# Side-chain replacements in a nanobody against a type II haloacid dehalogenase

A helix-borne glutamate, contacted by all three CDR loops of the starting nanobody, marked the modelled site on a bacterial type II haloacid dehalogenase. All structures were predicted, and every binding outcome was computed from them rather than measured.

Target sequence: MIKALVFDAYGTLFDVHSVGKECNEIFPNKGDEISQSWRKKQLEYFFLRQLMERYKPFDEITKDALNYACKENGVELSEENEERLMNAYLELELFEEVESVLKELSEKKLVVFSNGSVNMIEPLVEQSSINEYIDEVISADEIKQYKPTPAAYNHALERLDVKREEVLFMSSNPWDITGAKSFGFNTAWINRKELVAEELNIQPDSVYSDLSGIREWK

Starting nanobody: EVQLVESGGGLVQPGGSLRLSCAASGVSFFIKNVGWFRQAPGKGREFVATHRRFLSKVRTNYADSVKGRFTISRDNAGNSVYLQMNSLRAEDTAVYYCLFEGYYPFKSAKSIEYWGQGTQVTVSS

Predicted structure:
Amino acid sequence: MIKALVFDAYGTLFDVHSVGKECNEIFPNKGDEISQSWRKKQLEYFFLRQLMERYKPFDEITKDALNYACKENGVELSEENEERLMNAYLELELFEEVESVLKELSEKKLVVFSNGSVNMIEPLVEQSSINEYIDEVISADEIKQYKPTPAAYNHALERLDVKREEVLFMSSNPWDITGAKSFGFNTAWINRKELVAEELNIQPDSVYSDLSGIREWK
Amino acid sequence: EVQLVESGGGLVQPGGSLRLSCAASGVSFFIKNVGWFRQAPGKGREFVATHRRFLSKVRTNYADSVKGRFTISRDNAGNSVYLQMNSLRAEDTAVYYCLFEGYYPFKSAKSIEYWGQGTQVTVSS
Repeated sequence: MIKALVFDAYGTLFDVHSVGKECNEIFPNKGDEISQSWRKKQLEYFFLRQLMERYKPFDEITKDALNYACKENGVELSEENEERLMNAYLELELFEEVESVLKELSEKKLVVFSNGSVNMIEPLVEQSSINEYIDEVISADEIKQYKPTPAAYNHALERLDVKREEVLFMSSNPWDITGAKSFGFNTAWINRKELVAEELNIQPDSVYSDLSGIREWK
Repeated sequence: EVQLVESGGGLVQPGGSLRLSCAASGVSFFIKNVGWFRQAPGKGREFVATHRRFLSKVRTNYADSVKGRFTISRDNAGNSVYLQMNSLRAEDTAVYYCLFEGYYPFKSAKSIEYWGQGTQVTVSS
């Protein structure tokens, strides 16, 4: 019996598209390229920091990745524009179906679990329309271990006070779904981008095109 | 600039009541906790009460010495915090300081603290 629904944040509940819009306003004709490079390096850098055992919190990694993306594209990043782009991460929009789905499931324990540092993820969720449905926000930064390490998922499990098999974990990120399944959570891959399944021989328990499908777990 | 102004202190007889207020202005950070501490003459600053509001939930904590007598509350906008002090005793005599604790969302994960200037509470016959 599933007792807790655990959600990844970025790309799963919150759409990072608005960050790209801000990039295009600041860097006309290069905003999409910068935004894509920024997200790519953000992910690459937290993997590298974890592998090198040189942990750096996600807010700092996000700034480092932004600086790289700007240099790669030959643009200067002012302190004012850096601050503007970082603030966009606090104002992300929810995907269209998220609020209604979480409201319908609000009798279950609903938890956000993210690699985002506390100073990024807590204000984002607090300022969103879903804050009243979310029972807890858990950051991997609290133990300085990024998903998909087993330690990160164990941190979330310890906070939940349930058995591993009583958790349904949702993420749009295939590396996160693979990690969660490997750890032993039940998993639902929210495959918004219709990506090809990973070739890691670890399959999610369910796949949906958006969050609407998880209503089956009422 | 962040400024915290306490008010409501004064002289009161044992068994009396006071209501302390702390108004914050210039707040540009994410407020995680608000609270009250006190310092009696010749002693260190000691915890009185805290109030945390997150995800539409409120958690309050009190020092054992004030439980059942003091109540912490916060206005809906979150920029003012109050301490209702009932059944006051001589040992409650102290300067009371409000605390706002939090962080700047995108600048640092490190906690920051802002303290008020203090308001004197004197419980004496």

Numbering is sequential along each chain. That glutamate, target Glu122, formed a salt bridge with binder Lys32 and a hydrogen bond with binder Tyr103. Each candidate carried replacements in the nanobody and was compared with the parent, the best design up to that point.

## 1. Positions 57 and 106

Changing Lys57 to Arg and Phe106 to Arg was predicted to hurt binding severely. Lys57 had paired with target Asp135, and Phe106 had rested against target Met86, Asn87 and Leu90. A charge on that largely nonpolar patch may have been costly, but no reliable pose emerged.

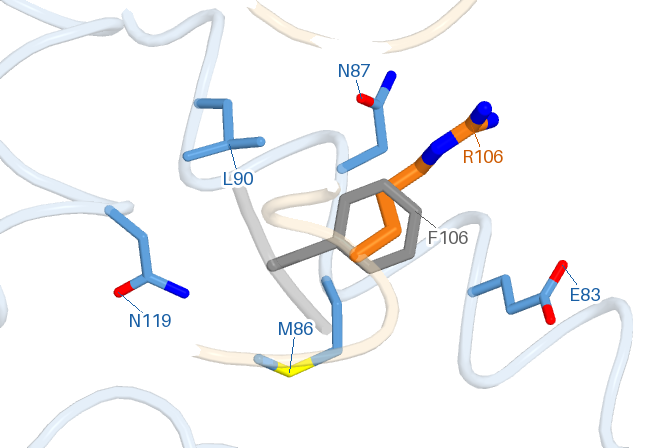
Phe106 to Arg near target Met86, Asn87 and Leu90, with the old side chain gray, the new one orange and target residues blue. Dashes in these pictures mark polar contacts in a single prediction; only those that persist from model to model count as bonds in the text.

## 2. Positions 53, 104 and 106

Relative to the parent, Arg53 to Thr, Tyr104 to Val and Phe106 to Leu gave about the same predicted binding. Arg53 and Tyr104 had only grazed the target. Leu106 still covered target Met86, Asn87 and Leu90, while its backbone hydrogen bond switched from target Lys63 to Asn119. An aromatic ring therefore seemed unnecessary there. The parent was retained.

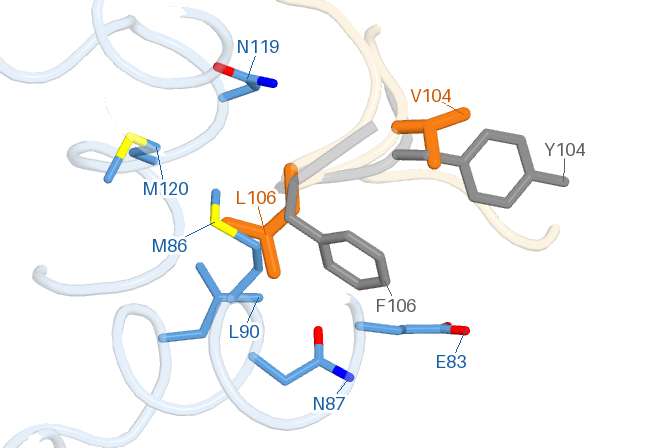
Phe106 to Leu and Tyr104 to Val near target Met86, Leu90 and Asn119.

## 3. Positions 54, 55 and 108

Phe54 to Tyr, Leu55 to Asn and Ser108 to Asp seemed to leave predicted affinity intact. Both CDR2 residues lost their close fit around target Glu126 and Val137, and position 108 lost its backbone hydrogen bond to target Asn119. New contacts, including binder Arg53 against target Glu126 and binder Phe106 against target Asp59, may have compensated. The replacements were not kept.

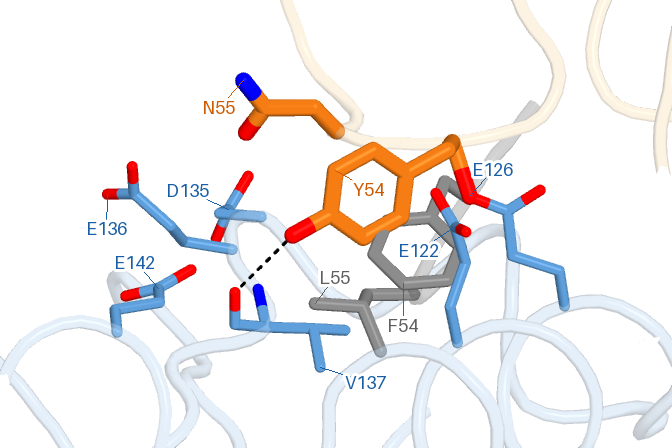
Leu55 to Asn and Phe54 to Tyr near target Glu126 and Val137, with the old binder laid onto the new pose.

## 4. Positions 52, 55 and 103

The candidate with Arg52 to Lys, Leu55 to Ile and Tyr103 to Phe was judged far worse in predicted binding. Phenylalanine lacks the hydroxyl with which Tyr103 presumably bonded to target Glu122, and isoleucine's branching may have fitted poorly against target Ile134 and Val137. Without a dependable pose, neither explanation could be checked.

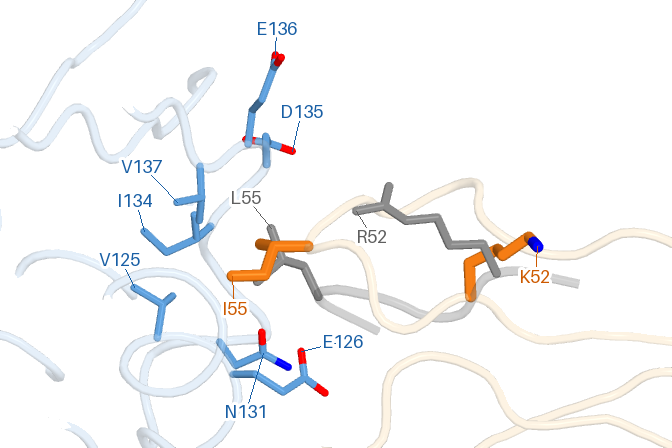
Leu55 to Ile and Arg52 to Lys near target Glu126, Ile134 and Val137.

## 5. Positions 32, 105 and 107

Changing Lys32 to His, Pro105 to Tyr and Lys107 to Thr was expected to hurt binding greatly. The binder could not be placed with confidence. Mostly uncharged histidine would weaken the salt bridge to target Glu122, and tyrosine may have crowded the space proline occupied against target Leu90 and Pro123. Lys107 had made only glancing contacts.

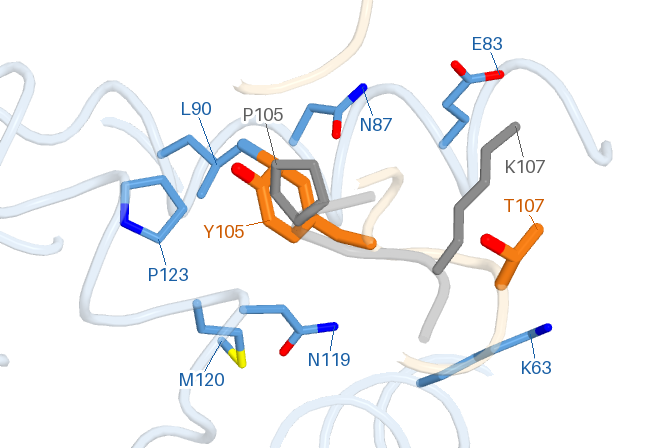
Pro105 to Tyr and Lys107 to Thr near target Lys63, Leu90 and Pro123.

## 6. Positions 55 and 56

Relative to the parent, Leu55 to Lys with Ser56 to Arg was predicted to bind far worse. Leu55 had lain against target Ile134 and Val137, and Ser56 had hydrogen-bonded to target Asn131. Long cationic side chains apparently made poor substitutes despite the acidic surroundings, although their placement was uncertain.

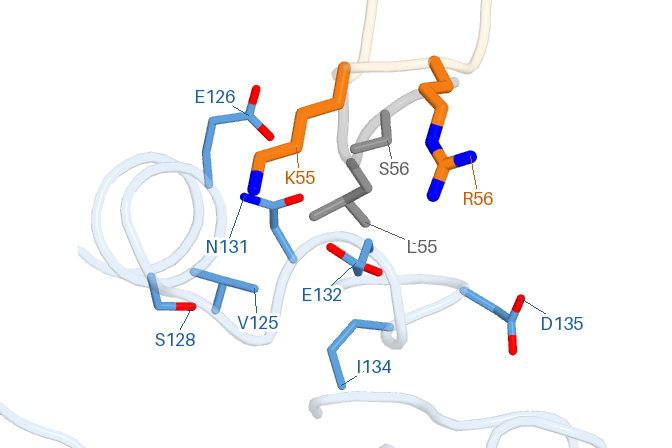
Leu55 to Lys and Ser56 to Arg near target Glu126, Asn131 and Ile134, with the variant laid onto the parent's pose.

## 7. Positions 53, 54 and 105

Arg53 to Ser, Phe54 to Leu and Pro105 to Trp seemed to diminish predicted affinity sharply. Phe54 had spanned target Glu122, Glu126 and Val137. Losing that ring, or adding a bulky indole beside target Leu90 and Pro123, could explain why no convincing complex was obtained.

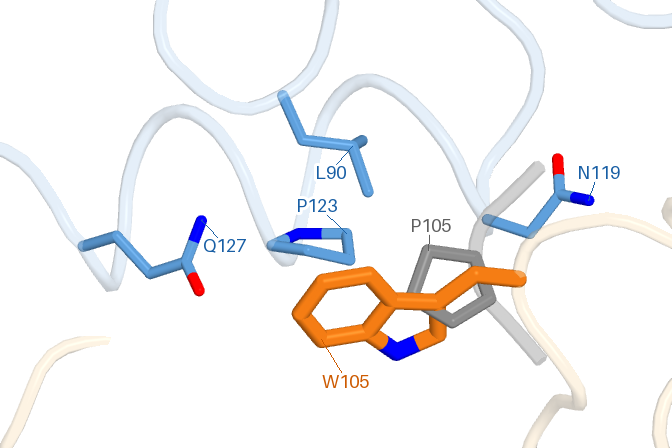
Pro105 to Trp near target Leu90, Asn119 and Pro123.

## 8. Positions 55, 104 and 107

The candidate with Leu55 to Val, Tyr104 to Phe and Lys107 to Arg was judged worse in computed binding. Of the original residues, only Leu55 had made substantial contact, so valine's shorter reach toward target Val137 was a plausible cause. The new pose was too uncertain to confirm this.

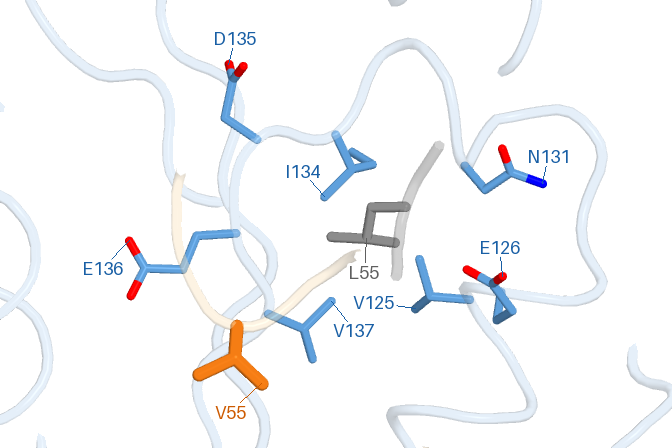
Leu55 to Val near target Ile134 and Val137, with the variant laid onto the parent's pose.

## 9. Positions 53, 106 and 110

Changing Arg53 to Thr, Phe106 to Leu and Lys110 to Gly was predicted to help binding. Leu106 again covered target Met86, Asn87 and Leu90. The backbones of Leu106 and Lys107 bonded to target Asn119, while binder Ser108 left that residue to hydrogen-bond with target Glu60.

Gly110 made no lasting contact but may have let CDR3 settle differently. Candidate 2 shared the other two replacements but also altered Tyr104, so glycine's effect was not isolated. Candidate 9 became the parent.

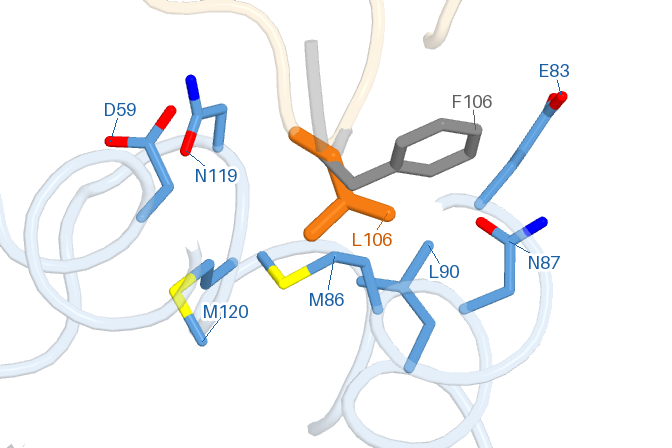
Phe106 to Leu near target Met86, Asn87, Leu90 and Asn119.

## 10. Positions 56, 105 and 106

Relative to the new parent, Ser56 to Asp, Pro105 to Ile and Leu106 to Met gave far worse predicted binding. Asp56 lost serine's hydrogen bond to target Asn131 and sat near target Glu126, suggesting charge repulsion. Ile105 and Met106 both kept nonpolar contacts around target Leu90, but binder Phe30 came away from target Pro123 and Glu126.

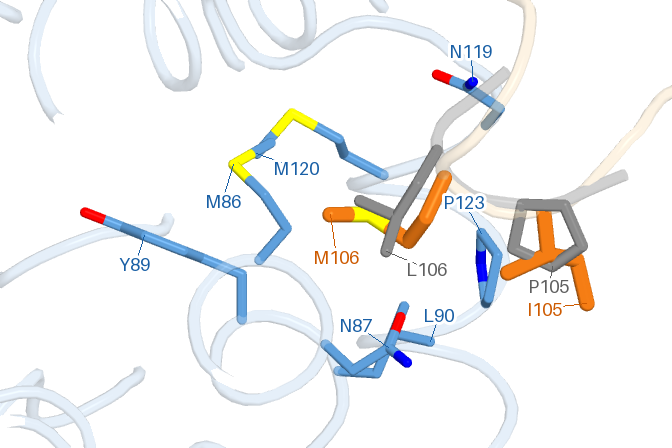
Leu106 to Met and Pro105 to Ile near target Met86, Leu90, Met120 and Pro123.

## 11. Positions 55, 57 and 107

Leu55 to Gly, Lys57 to Tyr and Lys107 to Glu seemed to diminish modelled affinity greatly. Glycine removed the side chain that had met target Ile134 and Val137, and the other replacements made the binder more negative against an acidic site. Either might have mattered, but no trustworthy pose was available.

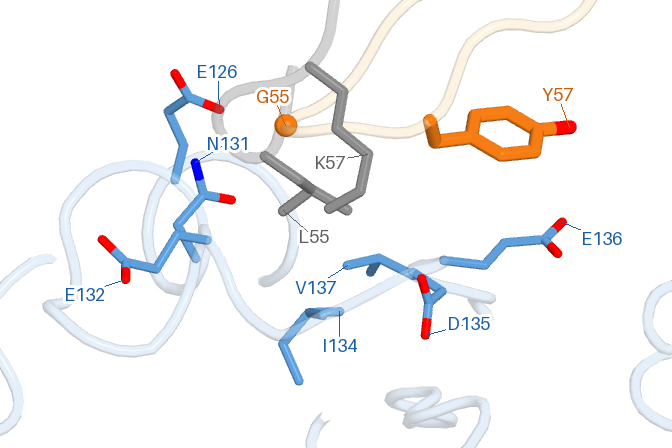
Leu55 to Gly and Lys57 to Tyr near target Ile134, Asp135 and Val137.

## 12. Positions 29 and 105

The candidate with Phe29 to Lys and Pro105 to Leu was judged far better in predicted binding. Phe29 had made no consistent contact, whereas Lys29 formed a salt bridge with target Glu91. Proline had touched target Leu90 and Pro123; Leu105 reached Met86, Leu90, Asn119 and Met120, a mostly nonpolar surface suited to an aliphatic side chain.

Binder Phe30 shifted from target Glu126 toward Leu90, Glu91 and Gln127. These gains apparently outweighed the loss of binder Lys32's salt bridge and Lys57's hydrogen bond. Neither replacement was tested alone, and both passed into the new parent.

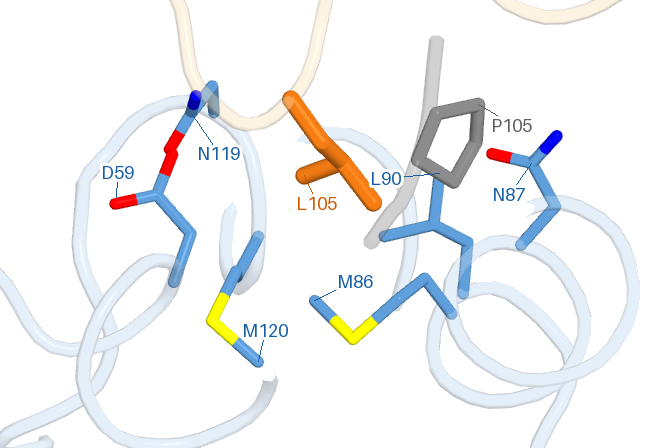
Pro105 to Leu near target Met86, Leu90 and Met120, with the old binder laid onto the new pose.

## 13. Positions 30 and 54

Changing Phe30 to Leu and Phe54 to Thr was predicted to hurt binding severely. Leu30 kept target Pro123 and Gln127 but lost Leu90 and Glu91, while Thr54 made no stable contact. The salt bridge from binder Lys29 also disappeared, suggesting that the rings had helped position their neighbours.

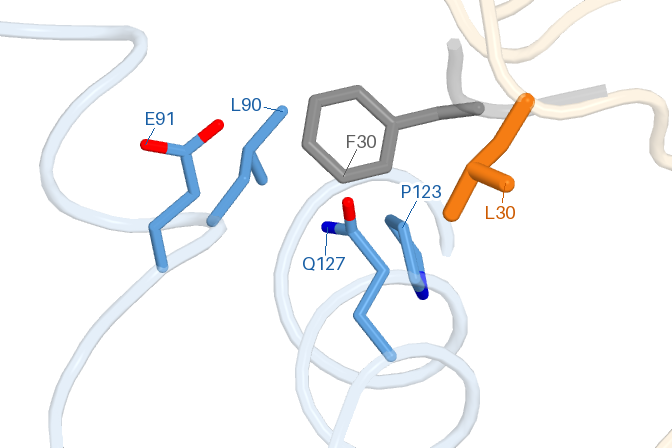
Phe30 to Leu near target Leu90, Glu91, Pro123 and Gln127.

## 14. Positions 55 and 104

Relative to the parent, Leu55 to Val with Tyr104 to Asn was expected to bind far worse. Val55 kept the backbone hydrogen bond to target Glu126 but no longer reached Glu136 or Val137. Asn104 preserved the backbone bond to target Asn119, so reduced CDR2 packing was the likelier cause.

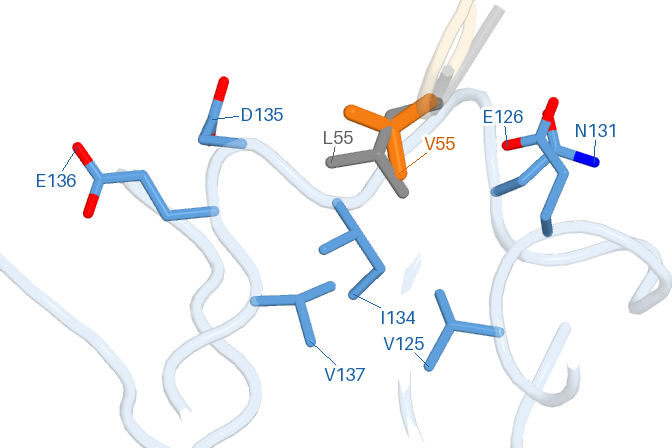
Leu55 to Val near target Ile134, Glu136 and Val137.

## 15. Positions 29 and 55

Lys29 to Arg and Leu55 to Asn seemed to diminish computed affinity sharply. Arg29 retained the charge but lost the salt bridge to target Glu91. Asn55 hydrogen-bonded to the backbone of target Ile134 yet gave up most of leucine's packing, and binder Ser56 lost its bond to target Asn131.

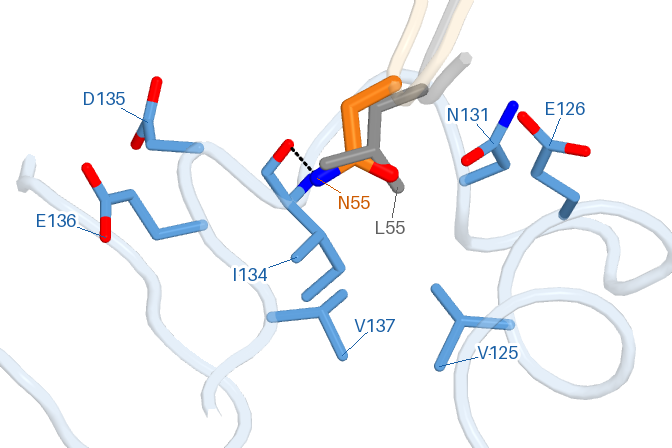
Leu55 to Asn near target Asn131, Ile134 and Val137.

## 16. Positions 30 and 54

The candidate with Phe30 to Leu and Phe54 to Val was judged far worse in predicted binding. Leu30 again left target Leu90 and Glu91, Val54 only brushed target Glu122 and Glu126, and binder Lys29 lost its salt bridge. Hydrophobicity alone apparently could not replace this pair of rings.

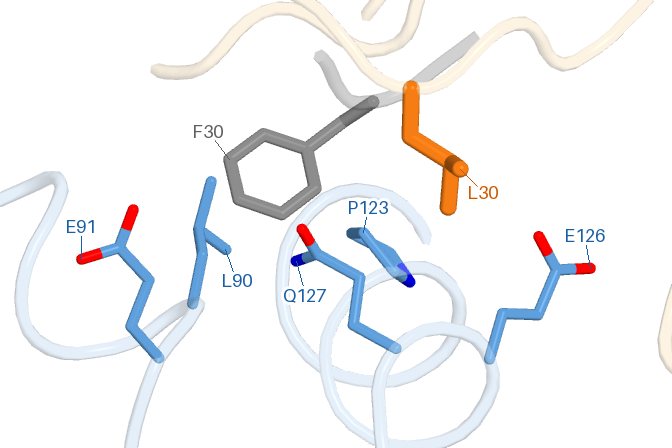
Phe30 to Leu near target Leu90, Glu91, Pro123 and Glu126.

## 17. Positions 55, 105 and 106

Changing Leu55 to Ala, Leu105 to Arg and Leu106 to Ile was predicted to hurt binding greatly. No reliable pose emerged. Alanine offered less packing surface, and arginine probably suited target Met86, Leu90 and Met120 poorly. Isoleucine may also have disturbed the contacts that Leu106 made in this parent with target Asp59, Glu60 and Lys63.

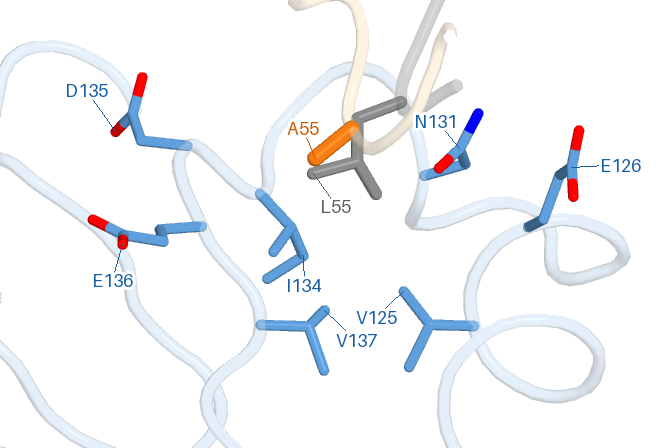
Leu55 to Ala near target Asn131, Ile134 and Val137.

## Final design and target preferences

Candidate 12 was the best overall, with far better predicted binding than the start. It carried Phe29 to Lys, Arg53 to Thr, Pro105 to Leu, Phe106 to Leu and Lys110 to Gly.

Final sequence: EVQLVESGGGLVQPGGSLRLSCAASGVSKFIKNVGWFRQAPGKGREFVATHRTFLSKVRTNYADSVKGRFTISRDNAGNSVYLQMNSLRAEDTAVYYCLFEGYYLLKSAGSIEYWGQGTQVTVSS

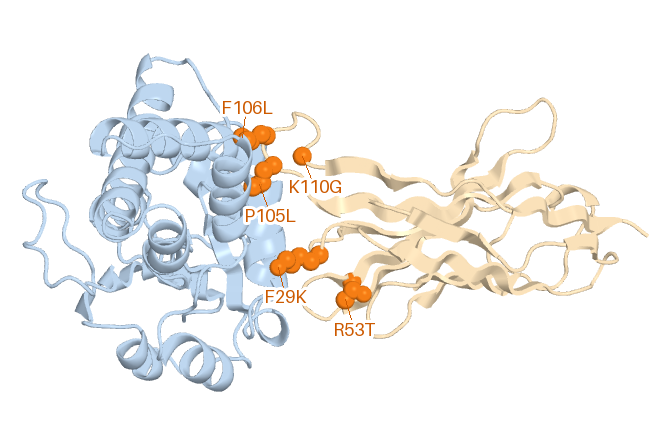
The final complex, with the target pale blue, the binder pale orange and side chains that differ from the start as orange spheres.

Because replacements always came in groups, preferences at single positions remained inferences. In CDR1, the predictions favored Lys29 paired with target Glu91 and an aromatic Phe30 across target Leu90 and Pro123. In CDR2, they favored a ring at 54, leucine at 55 against target Ile134 and Val137, and a small, polar Ser56 bonded to target Asn131. In CDR3, they favored leucines at 105, on target Met86, Leu90 and Met120, and at 106, beside target Asp59. Binder Arg52 and Tyr103 supplied a salt bridge and a hydrogen bond, respectively, to target Glu122.

The predictions disfavored candidates that shrank both Phe30 and Phe54, put a charge at 56, or placed a large ring or arginine at 105. Every candidate that replaced Leu55 fared worse except candidate 3, whose contacts rearranged. Although the site was acidic, the predictions did not favor trading its hydrophobic partners on the binder for positive charge.